# Mutating a nanobody against a DUF4258 protein

The target is a DUF4258 domain-containing protein from Thermodesulfobacteriota: MIEEIRKKVKTGDYRLTLHAFERCVERDISPDELKEVIISGEIIESYPEDKYGPSCLIWGMTERGRILHVQCSLNPIWIITAYDPTLNPEEWDADFKRRQ

The binder starts as this nanobody (VHH): QVQLQESGGGLVQAGGSLRLSCAASGRNFSIYMMGWFRQAPGKEREFVTAITWSEDEENYADSVKGRFTISRDNAKNTAYLQMNSLKPEDTAVYYCAGAAEEVTRTGQLSFYWGQGTQVTVSS

The site includes the target's loop residues Arg15 to Thr17, a helix running from Leu18 to Glu26, and Pro31 and Lys35 beyond it. Numbering is sequential along each chain, with no antibody scheme. All structures and outcomes are computed, not measured in experiments. Each design is compared with the baseline, the best design so far.

## 1. G35P/G107L/F111K

In the binder, Gly35 grazes the target's Phe21, and Gly107 makes a backbone hydrogen bond to the target's Lys35. Binder Phe111 rests against target Leu16, Phe21, Cys24, Val25, Ser30 and Pro31. Would G35P/G107L/F111K be preferred over the baseline?

No, the baseline is predicted to bind far better. The variant has no reliable pose. A charged lysine probably suits this largely nonpolar patch poorly, but the three mutations cannot be separated.

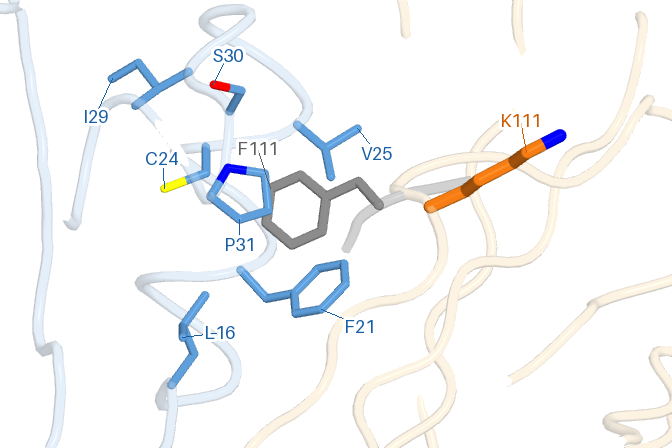
F111K near target Leu16, Phe21, Val25 and Pro31, with the old side chain gray, the new one orange and the target's residues blue. In every panel, a dashed line is a polar contact in that particular model; the text counts only contacts that most of the models share.

## 2. A50Y/G98Q/G107S

Binder Ala50 (CDR2) contacts target Leu18 and Phe21. In CDR3, Gly98 brushes target Phe21 and Gly107 bonds to target Lys35. Does A50Y/G98Q/G107S weaken or strengthen binding?

It greatly weakens predicted binding, and no dependable pose emerges. Tyrosine may be too bulky for the alanine's space, though the other mutations could contribute.

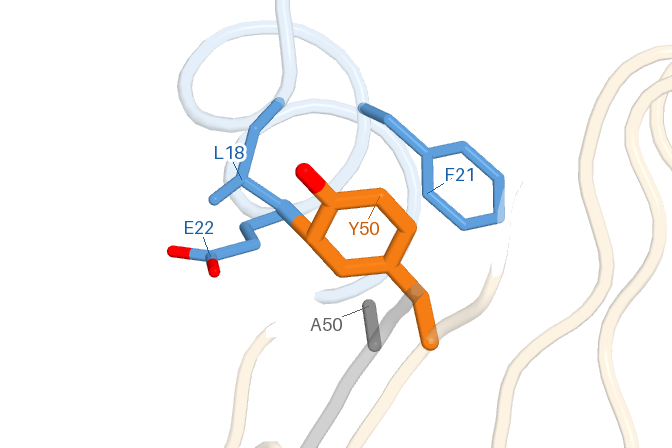
A50Y beside target Leu18, Phe21 and Glu22.

## 3. G35S/A97T/S110T

These binder positions make only glancing contacts: Gly35 with target Phe21, Ala97 with Phe21 and Val25, and Ser110 with Pro31. Weaker or stronger: the binder with G35S/A97T/S110T?

Neither, by prediction. Ser35 now lies against target Phe21 and Thr97 against Val25, while Thr110 stays peripheral. Binder Phe47 loses its backbone bond to target Glu26, and Ala50 its packing with Phe21, which may offset the gains.

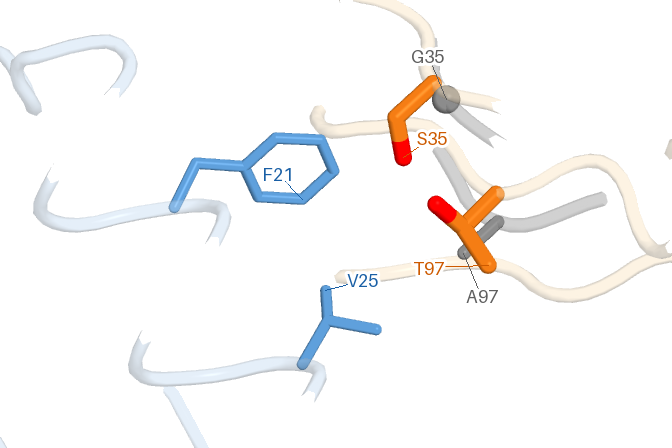
A97T and G35S with target Phe21 and Val25.

## 4. M33S/G35N/A50W

Binder Met33 (CDR1) covers target Thr17, Leu18 and Phe21. Binder Ala50 also meets the last two, and Gly35 skims Phe21. Does M33S/G35N/A50W improve or worsen binding?

It worsens predicted binding greatly, leaving the pose uncertain. This is the second large loss involving a big ring at position 50, which suggests crowding, although shortening Met33 or enlarging Gly35 could also be responsible.

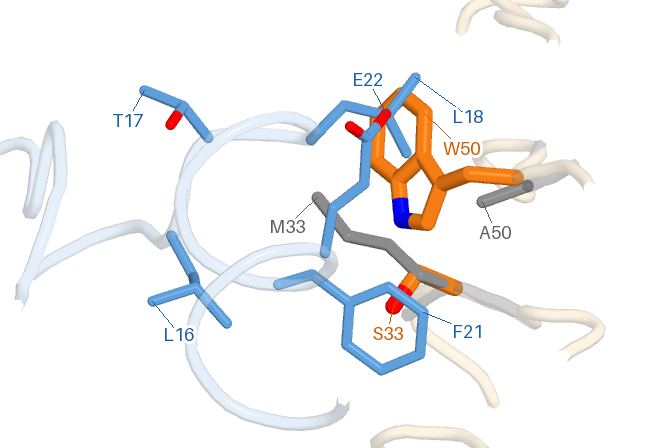
A50W and M33S, laid onto the earlier design's pose, near target Leu16, Thr17, Leu18, Phe21 and Glu22.

## 5. N59G/F111V

Binder Asn59 (CDR2) hydrogen-bonds to target Glu22, and Phe111 spans the patch around target Phe21 and Val25. Is binding preserved in N59G/F111V?

No, predicted binding is reduced. Gly59 gives up the bond and only grazes target Leu18, while Val111 keeps just Pro31. Binder Phe37 picks up target Phe21, and Leu109 picks up Tyr14 and Pro31, apparently too little to replace the lost ring and bond.

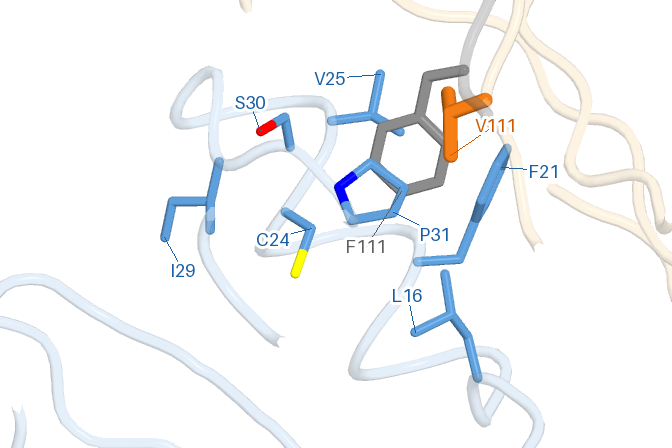
F111V amid target Leu16, Phe21, Cys24, Val25 and Pro31.

## 6. Y32W/E57L/F111Y

Binder Tyr32 (CDR1) lies along target Arg15 and Leu16, bonding to the latter's backbone. Binder Glu57 contacts target Leu18, and Phe111 fills the nonpolar patch. Would Y32W/E57L/F111Y be preferred over the baseline?

No; neither is predicted to bind better. Tyr111 keeps most of the patch and bonds to the backbone of target Ile29, suggesting that either ring fits. Trp32 adds target Tyr14 but loses the backbone bond, Leu57 hardly reaches Leu18, and binder Asn59 releases target Glu22.

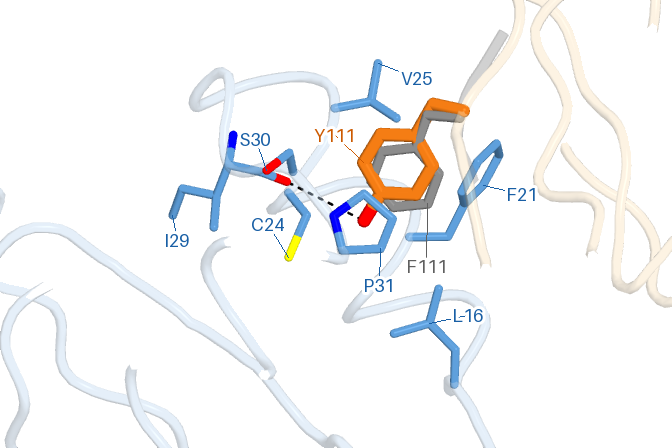
F111Y with target Phe21, Cys24, Val25, Ile29 and Pro31.

## 7. L109R

Binder Leu109 (CDR3) sits against target Leu16. Does L109R weaken or strengthen binding?

Neither; predicted binding holds steady. Arg109 bonds to the backbones of target Gly12 and Tyr14 and leans on Tyr14 and Pro31. Binder Met33 gains target Leu16, but Tyr32 loses its hold on Arg15 and Leu16, so the changes seem to cancel.

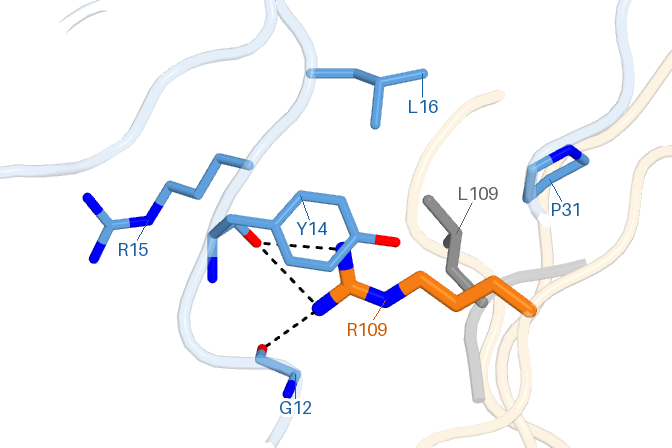
L109R near target Gly12, Tyr14, Leu16 and Pro31.

## 8. N59Q

Binder Asn59 donates a hydrogen bond to target Glu22. Weaker or stronger: the binder with N59Q?

Neither, in the model. Gln59 makes the same bond, so an amide of either length appears to serve.

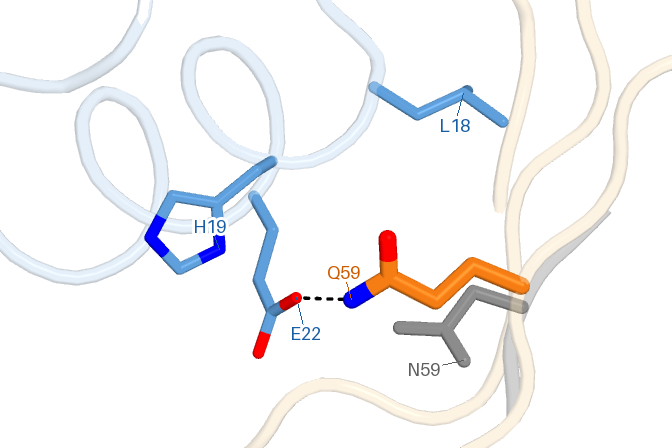
N59Q beside target Leu18, His19 and Glu22.

## 9. T52D

Binder Thr52 (CDR2) lightly touches target Leu18. Does T52D improve or worsen binding?

Neither; the prediction looks neutral. Asp52 only skims target Leu16 and Leu18, which offer its charge no partner. Binder Met33, Glu55 and Leu109 gain contacts with target Leu16, Trp78 and Pro31 respectively, while Tyr32 lets go of Arg15 and Leu16.

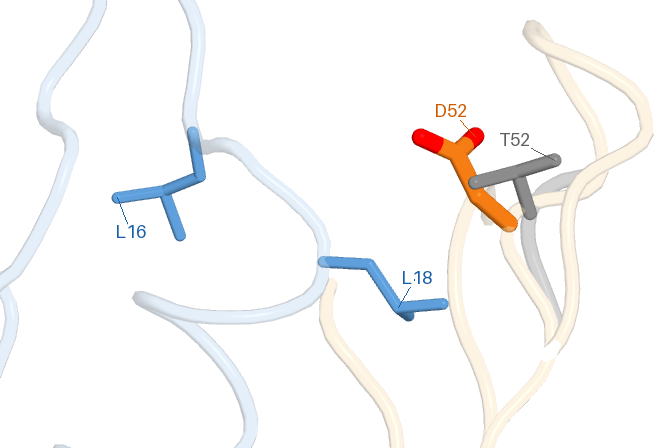
T52D near target Leu16 and Leu18.

## 10. Y32E

Binder Tyr32 contacts target Arg15 and Leu16 and bonds to the Leu16 backbone. Is binding preserved in Y32E?

It is preserved and improved, by prediction, and Y32E joins the baseline. Glu32 merely brushes target Arg15, so the contacts do not explain the gain. Attraction between the acid and the positive arginine is one possibility.

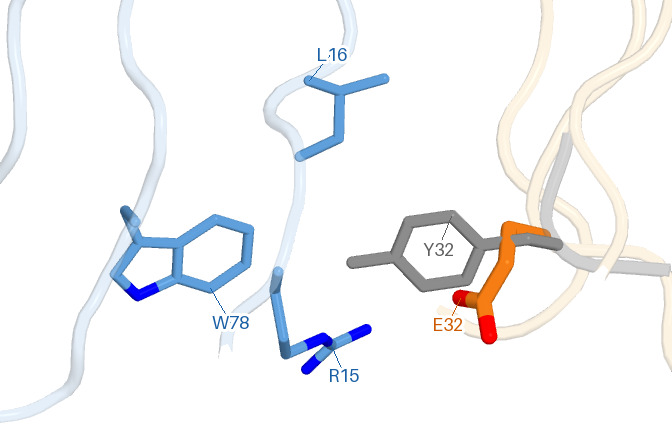
Y32E with target Arg15, Leu16 and Trp78.

## 11. S54D/E101W

Binder Ser54 (CDR2) grazes target Arg15, and Glu101 (CDR3) has no lasting contact. Would S54D/E101W be preferred over the baseline?

Yes, it is predicted to bind better, and both mutations are kept. Asp54 forms a salt bridge with target Arg15, and Trp101 lies over Gly12 and Tyr14. Binder Glu32 now meets target Arg15 and bonds to the Leu16 backbone, and Met33 reaches Leu16. Charge pairing and added aromatic contact could each help.

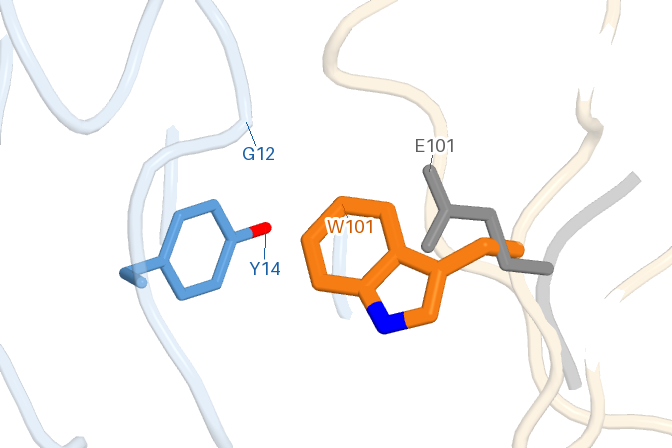
E101W beside target Gly12 and Tyr14.

## 12. A50G/I51L/T106N

Binder Ala50 contacts target Leu18 and Phe21, Ile51 brushes Leu18, and Thr106 (CDR3) rests on target Thr11. Does A50G/I51L/T106N weaken or strengthen binding?

Neither; the computed result is about level. All three new residues touch the target only lightly. The binder also loses Glu32's backbone bond, Asp54's salt bridge and Thr52's packing with target Leu18. The contacts do not explain why this costs so little.

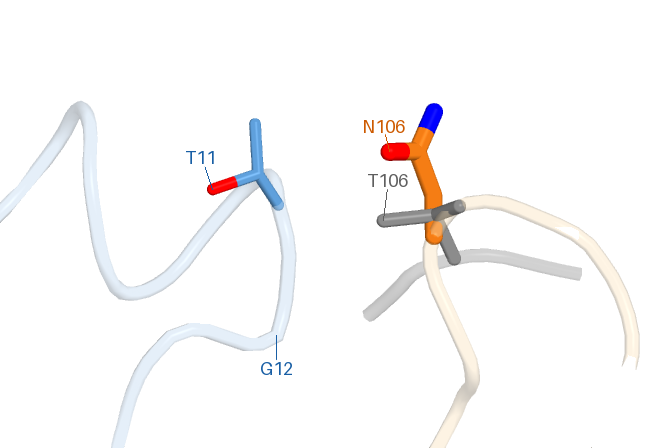
T106N near target Thr11 and Gly12.

## 13. A97D/G98Y/G107S

Binder Ala97 and Gly98 skim target Phe21, and Gly107 bonds to target Lys35. Weaker or stronger: the binder with A97D/G98Y/G107S?

Neither, as modelled. Asp97 meets target Phe21, Tyr98 finds no lasting partner, and Ser107 grazes Thr11 and Gly12. Binder Thr106 leaves target Thr11, but Gln108 takes over the bond to Lys35, which may compensate.

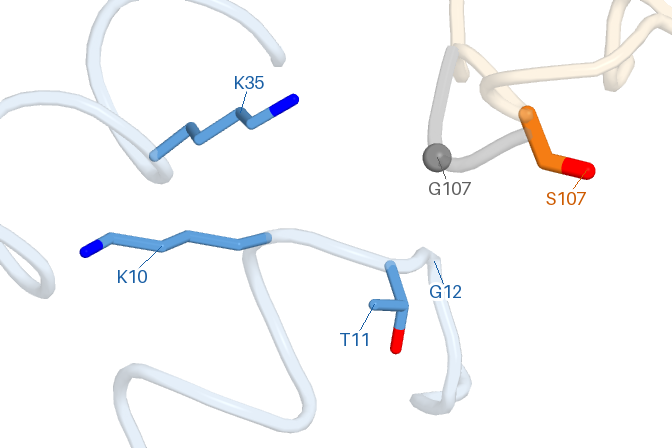
G107S with target Lys10, Thr11, Gly12 and Lys35.

## 14. G107A/S110Y

Binder Gly107 bonds through its backbone to target Lys35, and Ser110 brushes target Pro31. Does G107A/S110Y improve or worsen binding?

It worsens predicted binding greatly. Neither new residue keeps a contact, binder Glu32 loses target Arg15 and Leu16, and Thr52 loses Leu18. These distant losses suggest a shifted pose. Since design 13 tolerates serine at 107, losing the glycine is unlikely to be the whole cause.

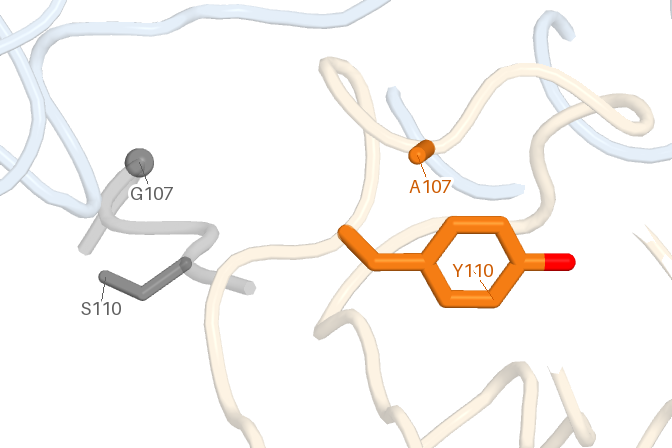
G107A and S110Y, with the old binder laid onto the new pose and no target residue close enough to draw.

## 15. M33H/E55I/G107P

Binder Met33 now spans target Leu16, Thr17, Leu18 and Phe21. Binder Glu55 forms a salt bridge with target Arg15, and Gly107 bonds to Lys35. Is binding preserved in M33H/E55I/G107P?

Yes, and it is predicted to improve, so all three enter the baseline. His33 bonds to the backbones of target Leu16 and Thr17 while still covering Thr17, Leu18 and Phe21. Ile55 has no lasting contact, Pro107 skims target Thr11 and Gly12, and binder Gln108 takes up Lys35. Histidine's mix of packing and polar bonds plausibly helps, but no design isolates it.

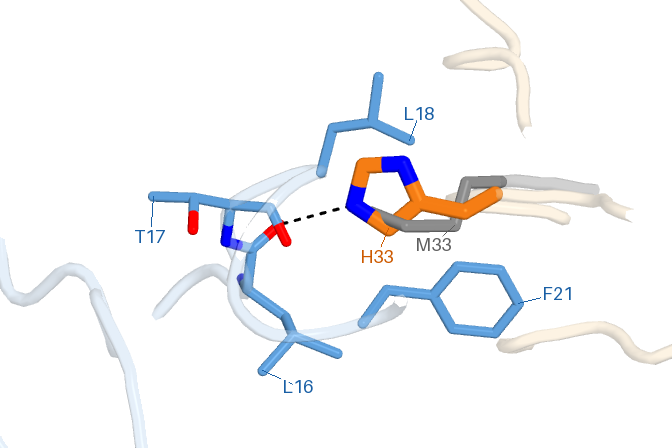
M33H against target Leu16, Thr17, Leu18 and Phe21.

## 16. T52S

Binder Thr52 just reaches target Leu18. Would T52S be preferred over the baseline?

No; the two are predicted to bind about equally. Ser52 makes the same faint contact, so threonine's methyl group seems to add little.

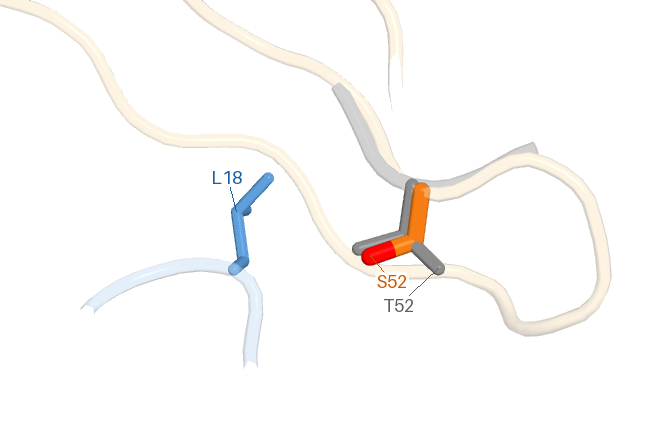
T52S beside target Leu18.

## The best design

Design 15, carrying Y32E/M33H/S54D/E55I/E101W/G107P, is the best overall. It has a confidently modelled interface and is predicted to bind far better than the start.

Its sequence is: QVQLQESGGGLVQAGGSLRLSCAASGRNFSIEHMGWFRQAPGKEREFVTAITWDIDEENYADSVKGRFTISRDNAKNTAYLQMNSLKPEDTAVYYCAGAAWEVTRTPQLSFYWGQGTQVTVSS

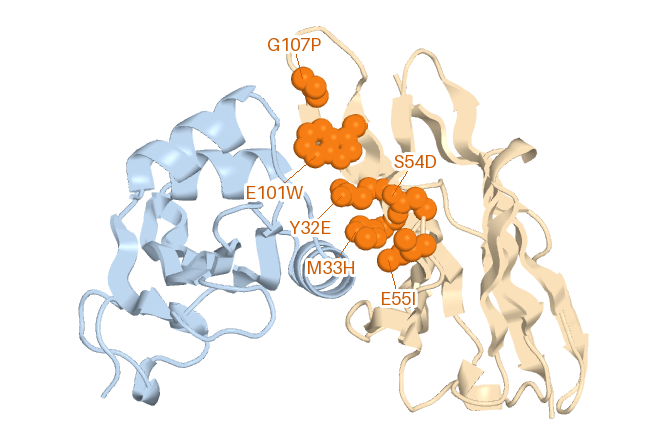
The final complex, with the target pale blue, the binder pale orange and side chains that differ from the start as orange spheres.

## What this target wants

The predictions favor a nonpolar core over target Phe21 and Val25, with an aromatic ring at binder position 111, supported by Phe37, Ala99 and Trp113. Position 50 appears to need a small residue, and an amide at 59 suits target Glu22.

Along the target's loop, they favor acids at binder positions 32 and 54, both finally salt-bridged to Arg15. The best design also has histidine at 33 bonding to the target backbone and tryptophan at 101 over Gly12 and Tyr14. Target Lys35 can bond to either binder position 107 or 108.

The predictions argue against large rings at binder position 50, lysine or valine at 111, proline or asparagine at 35, and the pair G107A/S110Y. Each warning comes from mutations made together, so it is less certain for any one substitution.